# Reading a minibinder interface, swap by swap

A tyrosine on a helix of the target, an IS66 Orf2-like protein from Succinivibrionaceae, lay against the third and fourth helices of an 89-residue minibinder. All structures and outcomes here were computed, so they are plausible predictions that no measurement has verified.

Target sequence: MNIDFTKGNITLVIAPFDMRSGYGSLSAIAHEYLNIDVDKGGHWIVFISRSREVAKVIGHDEHGSILITRRLDKGRYQQLLSSATGKATRQLTPELLMQYLNGACIDVKRTHIYKIS

Starting binder: MTIEELKAELRRIVRAARRRLPARRARAYRPIPEGDISLQDFIVIAASIVYYDGDDDEPEEPLSAEERRLKRRMRRVLRKLRRRNRALQ

This is the structural model for those sequences.
């Protein structure tokens, strides 16, 4: 199985979700609340548990639905939620995704919101 | 109801859940951040509260009747906000 994160958009959902959910429930959440149809491919969605010990990545390639579950042996995924900003999601590059899923702290300055004008 | 009235209603239900539910359950109903939040971000944050039933290391338990009623109210308001958000697209 070859997973290529360079094909499509990667969205990290910063607000924690219930990680008891499987692909069906998580893809429904993405469709209903992010307006992303994961089943059409071209999107990777990352959900993080409230404890930040578990991450789930959903996607869909030409062969089917994909669910990746990673529980860190040590530590917790970096907390990116800030009540001051009110942002619920962030876009990631494939490199940042891999760093994040490996438990590293990623450079949030590169995910700054910029004005379009 | 306006979008702002719907947001205010959802915040009131979240606060009611925090006051009325047992402490273990109430902690899941964190206040939705105040300030300048886009409708899309508000909806996603609210959904994370509504679709939370417990942590992954906790036994699965049925929700109390009161918690189920509060979640139904939240889902109703959230659905209205989603419709308004789609109309703006």
């Amino acid at each position: 199985m070859n997973i290529d994160f360079t094909k499509g958009n990667i969205t990290l959902v910063i607000a924690p979700f219930d990680m008891r959910s499987g692909y069906g429930s998580l893809s429904a959440i993405a469709h209903e609340y992010l307006n992303i149809d994961v089943d059409k491919g071209g999107h990777w969605i990352v959900f993080i548990s409230r404890s930040r010990e578990v991450a789930k990545v959903i996607g869909h390639d030409e062969h089917g639905s994909i669910l990746i579950t990673r529980r860190l042996d040590k530590g917790r995924y970096q907390q990116l939620l800030s009540s001051a900003t009110g942002k619920a999601t962030r876009q990631l590059t494939p490199e940042l995704l891999m760093q994040y899923l490996n438990g590293a702290c990623i450079d949030v300055k590169r995910t700054h919101i910029y004005k379009i004008s | 109801m306006t979008i702002e009235e719907l947001k205010a209603e959802l915040r009131r239900i979240v606060r009611a859940a925090r006051r009325r539910l047992p402490a273990r359950r109430a902690r899941a109903y964190r206040p939705i951040p105040e300030g300048d939040i886009s409708l899309q971000d508000f909806i996603v944050i609210a959904a994370s509260i509504v679709y939370y039933d417990g942590d992954d290391d906790e036994p699965e338990e049925p929700l109390s009747a009161e918690e189920r009623r509060l979640k139904r109210r939240m889902r109703r308001v959230l659905r209205k906000l989603r419709r308004r958000n789609r109309a703006l697209q």

That tyrosine was target Y33. The binder's third helix also crossed target F17 and A88, and the loop after it ran past target D18, R20 and R50. Each variant was compared with the baseline, the best design up to that point, beginning with the starting binder.

## 1. D41L/A47T

In the third helix, binder D41 formed a salt bridge with target K87 and a hydrogen bond to the backbone of target A88. Binder A47 rested against target F17 and Y33.

The variant was predicted to bind far less strongly than the baseline and was dropped. It had no reliable bound position. Lost polar contacts or crowding by the branched threonine could each have been responsible.

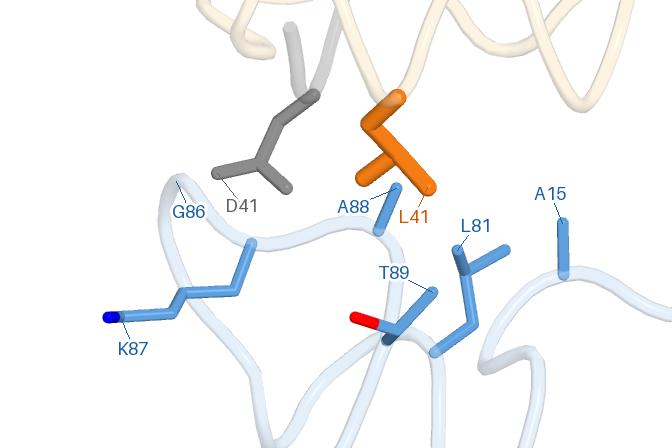
D41L, with the old side chain gray, the new one orange, and target A15, L81, G86, K87, A88 and T89 blue. Dashes in these pictures mark polar contacts in a single prediction; the text follows the consensus of the predictions, so the two can differ.

## 2. Q40S/R82I

Binder Q40, in the third helix, hydrogen-bonded to the backbone of target Y33. Binder R82, in the fourth, lay against that tyrosine and made a salt bridge and hydrogen bond with target E32.

The swaps had little predicted effect and were not kept. Serine made no lasting contact, while isoleucine still leaned on target E32 and Y33, suggesting that the lost polar links were dispensable.

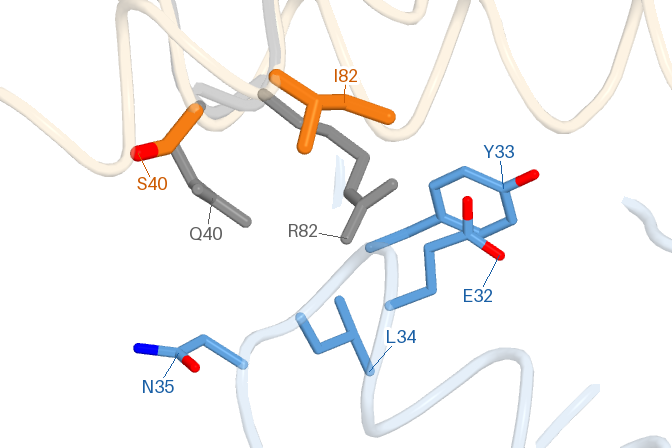
Q40S/R82I beside target E32, Y33, L34 and N35.

## 3. R30M/D55G

Both swaps fell in binder loops. R30 sat near the like charge of target R50, while binder D55 touched that arginine and hydrogen-bonded through its backbone to target R20.

Modeling suggested that the binder roughly retained its affinity, and the baseline stood. Both new residues only grazed the target, and binder E58 lost its backbone bond to target R20. Reduced repulsion may have offset the lost contacts.

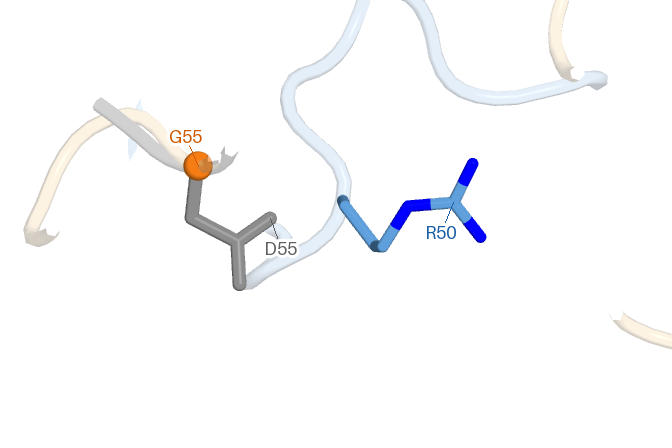
D55G beside target R50.

## 4. I45R/E58D

Binder I45, in the third helix, rested on target A88. In the following loop, the backbone of binder E58 hydrogen-bonded to target R20.

With these swaps, binding was likely to be much poorer, so they were discarded. No dependable complex emerged. A long, charged arginine may have fitted badly, or the shorter aspartate may have reshaped the loop.

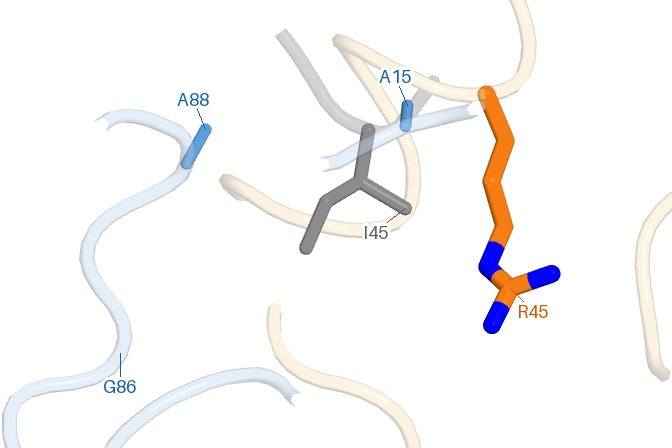
I45R beside target A15, G86 and A88.

## 5. I45T/L78V

This variant shortened binder I45, which touched target A88, and binder L78, which reached from the fourth helix to target Y33.

The binder was expected to hold the target about as before, and the baseline stayed. Both smaller side chains drew away, while binder V44 gained contact with target Y33 and binder Y52 with target F17. Neighboring residues apparently compensated.

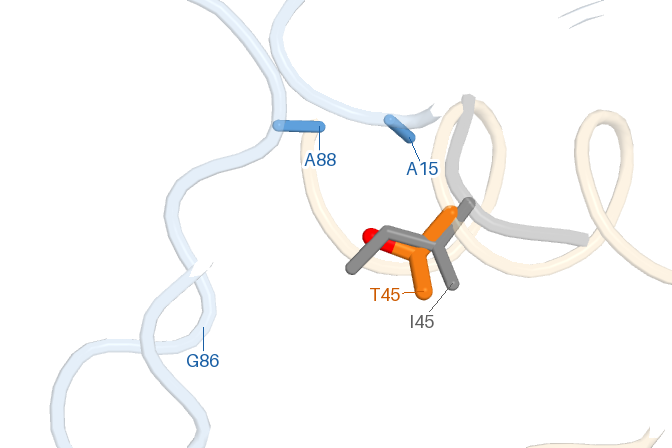
I45T beside target A15, G86 and A88.

## 6. R30K/D55L

Binder R30 faced the positive charge of target R50. Binder D55 lay against the same residue, with its backbone bonded to target R20.

The predicted interaction was essentially undisturbed, and neither swap was retained. Lysine preserved the like-charge pairing, and leucine only brushed target R50. New contacts from binder Y52 to target P16 and F17 may have balanced the loop's lost bonds.

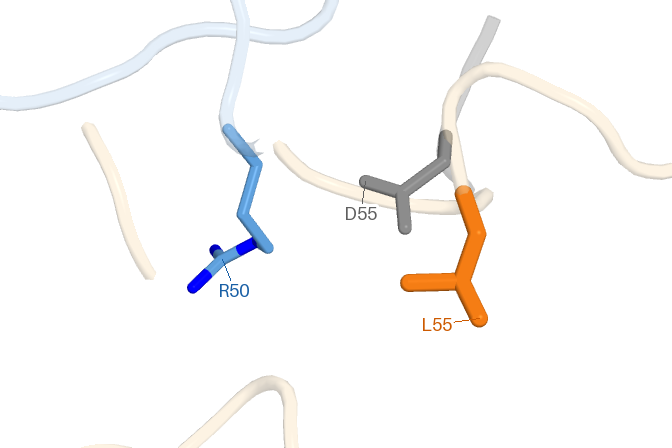
D55L beside target R50.

## 7. D41R/D56E

Binder D41 paired with target K87 and bonded to the backbone of target A88. Binder D56, in the loop, only skimmed target M19, R20, V54 and R71.

The variant was predicted to bind far more strongly and became the baseline. Arginine gave up the salt bridge but lay along target G86, K87 and A88. Glutamate hydrogen-bonded to target S49 and S51 and touched target V54, despite the nearby negative charge of target E53. Longer reach plausibly helped at both positions, though neither swap was tested alone.

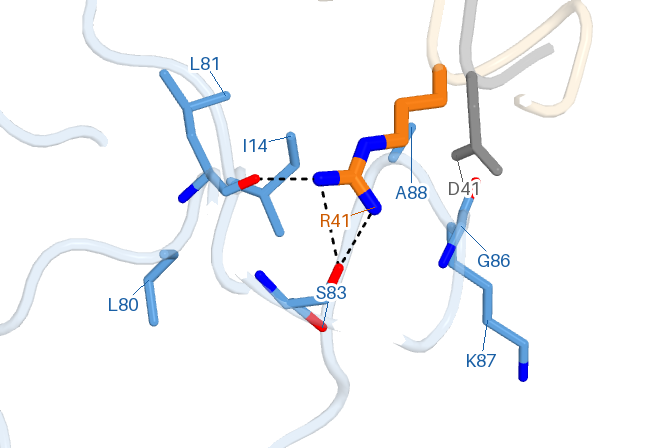
D41R beside target I14, L80, L81, S83, G86, K87 and A88.

## 8. D55H/E58R

In the new baseline, binder D55 made only glancing contact with target R20 and R50, while binder E58 kept its backbone bond to target R20.

The swaps were computed to be strongly unfavorable and were dropped. The binder could not be placed with confidence. Removing acidic groups and adding a positive charge near the target's arginines may have made the loop a poor electrostatic match.

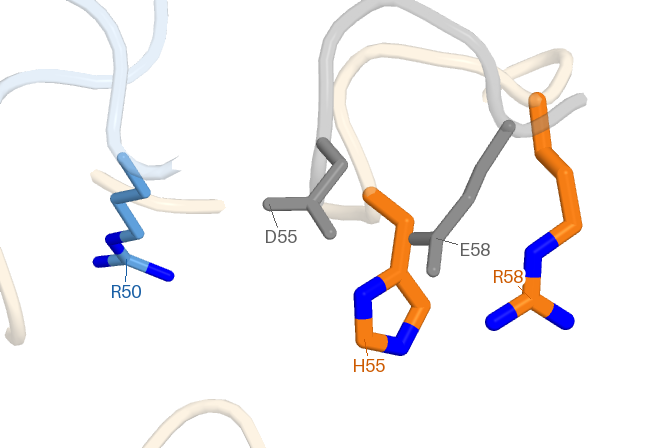
D55H/E58R beside target R50.

## 9. Y51H/D53Y

Binder Y51, at the end of the third helix, touched and hydrogen-bonded to target Y33. Binder D53 bonded through its backbone to target D18 and R20, which left its negative charge near that aspartate.

Modeling suggested that the binder gained affinity, and both swaps were carried forward. Histidine kept the bond to target Y33 and added contact with target F17. The new tyrosine preserved the backbone bonds without the charge conflict. A better ring fit, reduced repulsion or both could explain the gain.

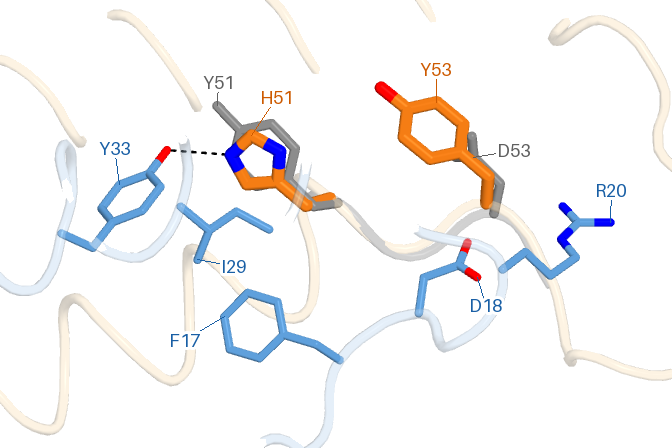
Y51H/D53Y beside target F17, D18, R20, I29 and Y33.

## 10. A47I/Y52K

The methyl group of binder A47 met target F17 and Y33, while binder Y52, in the loop, lay against target D18 and R50.

With this pair, binding was likely to be far poorer, and the baseline held. No bound arrangement was convincing. As with threonine earlier, a branched side chain may have overfilled the alanine's space, although lysine near target R50 was another possible cause.

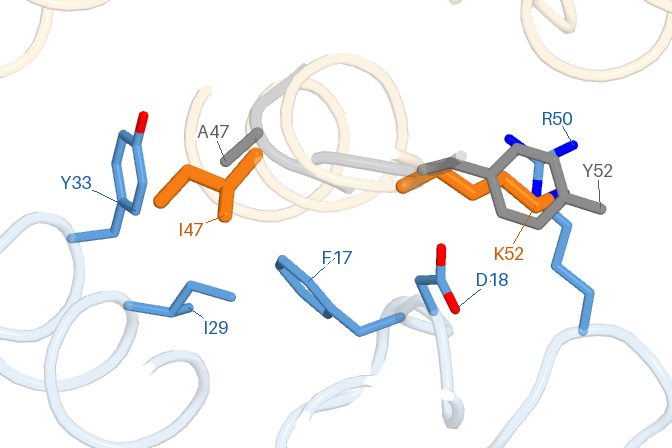
A47I/Y52K laid onto the earlier design's pose, with target F17, D18, I29, Y33 and R50.

## 11. I49Q/H51L

In the third helix, binder I49 scarcely reached target R50. Binder H51 touched target F17 and Y33 and hydrogen-bonded to the latter.

The binder was expected to hold the target much more loosely, so the variant was set aside. Glutamine found no stable partner, and leucine contacted target I29 instead of the aromatic rings. A leucine side chain cannot hydrogen-bond, which may have mattered here.

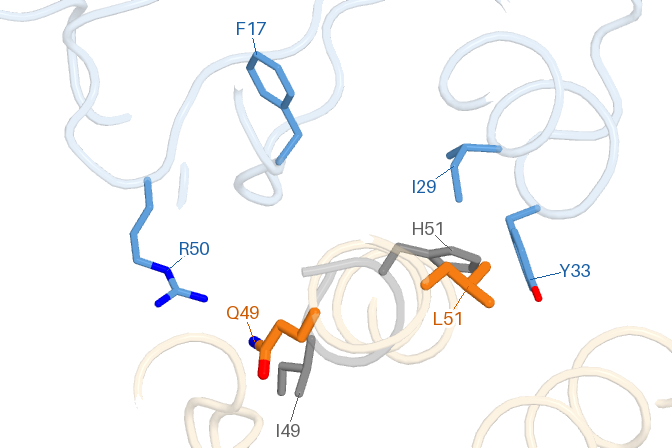
I49Q/H51L beside target F17, I29, Y33 and R50.

## 12. G54R/D55L

Binder G54 hydrogen-bonded through its backbone to target D18. Its loop neighbor D55 only brushed target R20 and R50.

The predicted interaction was severely undermined, and the swaps were discarded. There was no trustworthy complex to inspect. Since D55L had been tolerated on the starting design, suspicion fell more on G54R, which replaced a flexible glycine with a bulky cation near target R20.

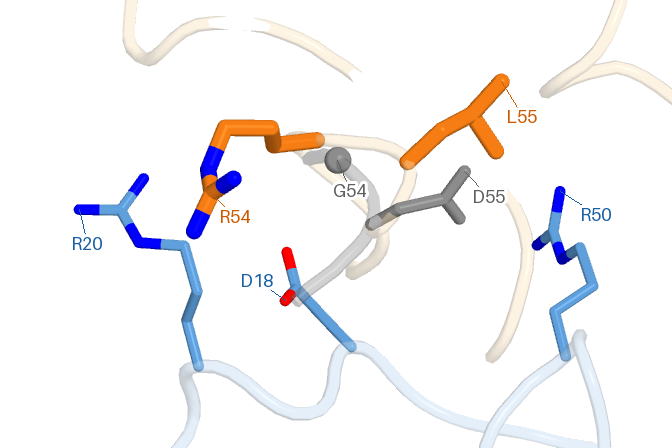
G54R/D55L beside target D18, R20 and R50.

## 13. R30E/H51Q

Binder R30 lay against target R50 despite their like charges. Binder H51 sat by target F17 and hydrogen-bonded to target Y33.

The variant was predicted to bind about as strongly as the baseline and was not adopted. Glutamate formed a salt bridge with target R50. Glutamine touched target F17, D18 and I29 and bonded to the aspartate's backbone. Losses elsewhere, including the bond from binder Y53 to target R20, may have canceled any benefit.

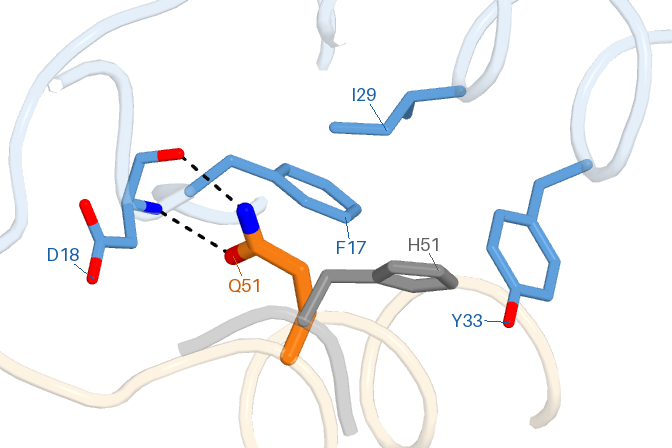
H51Q beside target F17, D18, I29 and Y33.

## 14. R30K/D57E

Both swaps conserved charge. Binder R30 touched target R50, and binder D57, in the loop, formed a salt bridge with target R71 close to target E53.

The pair was computed to be highly unfavorable and was dropped. Lysine made no lasting contact, and glutamate lost the salt bridge while remaining near target E53. Given the earlier tolerance of R30K, the likelier cause was an acid too long for its place.

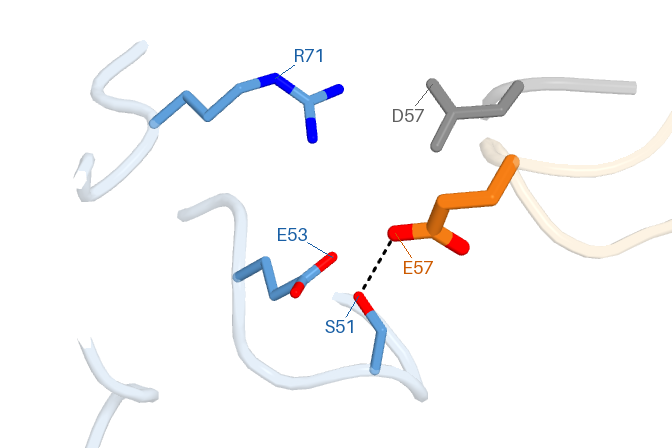
D57E beside target S51, E53 and R71.

## 15. R30A/I45L

Binder R30 lay against target R50, and in this baseline binder I45 rested on target L81.

Modeling suggested that affinity was largely retained, and the baseline was unchanged. Alanine lost touch with the target, and leucine only grazed target A15 and L81. Binder D55 gained a salt bridge with target R50, perhaps making up the difference.

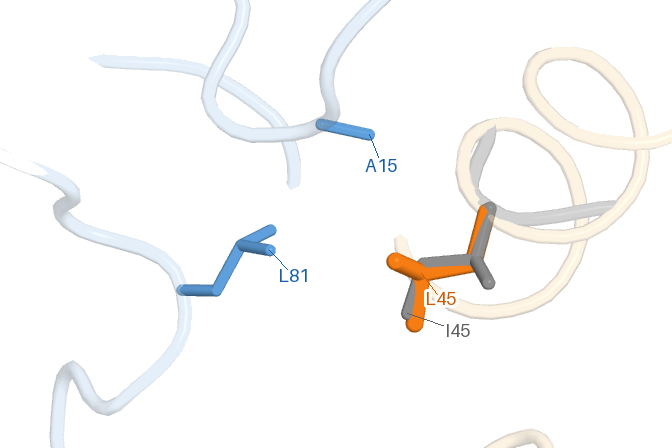
I45L beside target A15 and L81.

## 16. E60G/L78F

Binder E60, in the loop, hardly reached target R20, while binder L78 leaned on target Y33.

With these swaps, binding was likely to be much poorer, so neither was kept. The new residues had the same partners, but binder Q40 lost its bond to the backbone of target Y33. The contacts did not clearly explain so large a drop, though a bulkier ring or a looser loop could have contributed.

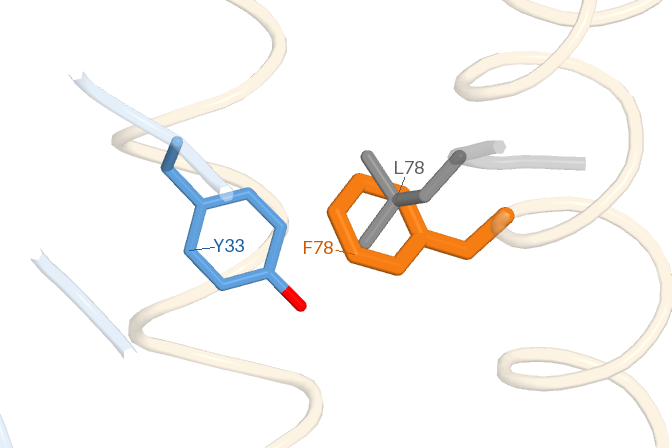
L78F beside target Y33.

## 17. I45Y/G54K

Binder I45 touched target L81, and the backbone of binder G54 bonded to target D18.

The binder was expected to hold the target far more loosely, and the variant was discarded. Tyrosine merely skimmed target A15. Lysine kept the backbone bond but lay against target R20, so charge repulsion was a plausible cause, as was tyrosine's bulk.

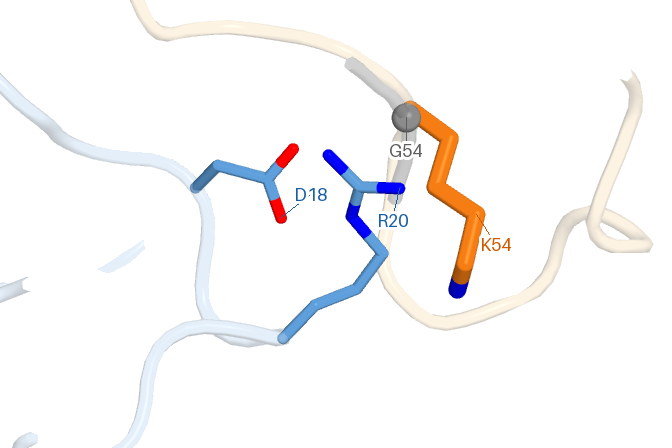
G54K beside target D18 and R20.

## 18. I45N/R82V

Binder I45 rested on target L81. Binder R82 touched target E32 and Y33, making a salt bridge with the glutamate and a hydrogen bond to its backbone.

The predicted interaction was reinforced, and both swaps were kept. Asparagine only brushed target A15, and valine stayed against target Y33. Binder S48 and R86 gained hydrogen bonds to the backbones of target P16 and H31, respectively. Smaller side chains may have let the helices settle, but the contribution of each swap remained unresolved.

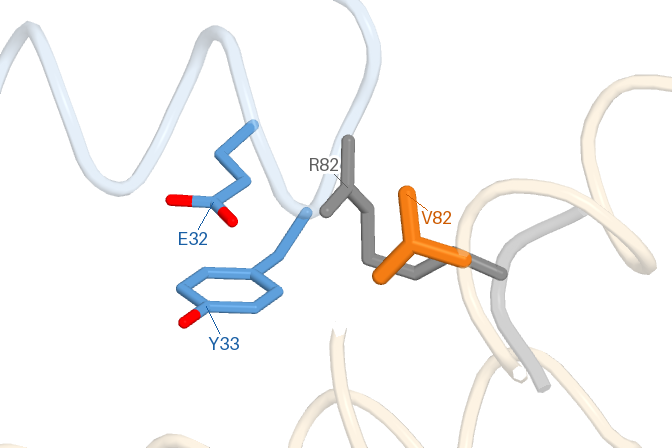
R82V beside target E32 and Y33.

## What this target wants from a binder

The best design was variant 18, which carried D41R/I45N/Y51H/D53Y/D56E/R82V. It had a confidently modeled interface and was predicted to bind far better than the start.

Final binder: MTIEELKAELRRIVRAARRRLPARRARAYRPIPEGDISLQRFIVNAASIVHYYGDEDEPEEPLSAEERRLKRRMRRVLRKLVRRNRALQ

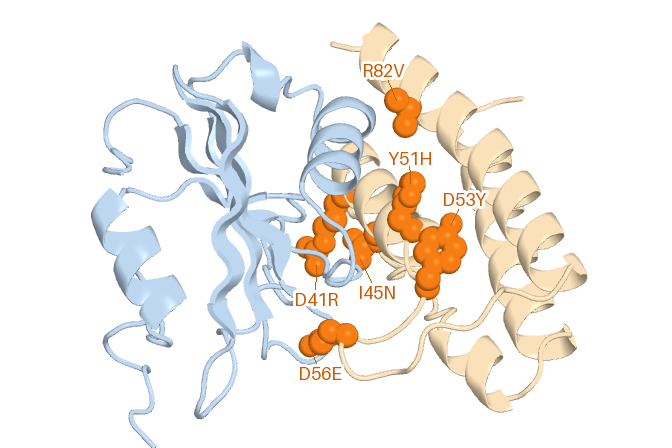
The final complex, with the target pale blue, the binder pale orange, and side chains that differ from the start as orange spheres.

The predictions favored compact nonpolar side chains around target F17 and Y33, supplied by binder I43, V44, A47, L78 and V82. Beside them, binder position 51 suited a side chain able to hydrogen-bond, such as histidine or glutamine. At binder position 41, the favored designs laid a long arginine along target G86 to A88.

In the binder loop, the predictions favored backbone bonds from Y53, G54 and E58 to the stretch around target D18 and R20, with an uncharged side chain at 53 and glycine at 54. Acid length also seemed to matter: glutamate at binder position 56 reached target S51, while aspartate at 57 paired with target R71. Binder position 30 accepted varied chemistry, and 45 accepted modestly sized neutral residues.

Because swaps came in pairs, these preferences remain inferences. On the binder, the predictions argued against branching at 47, leucine at 51, a longer acid at 57, large side chains at 45 or 78, and added positive charge in the loop facing target R20 and R50.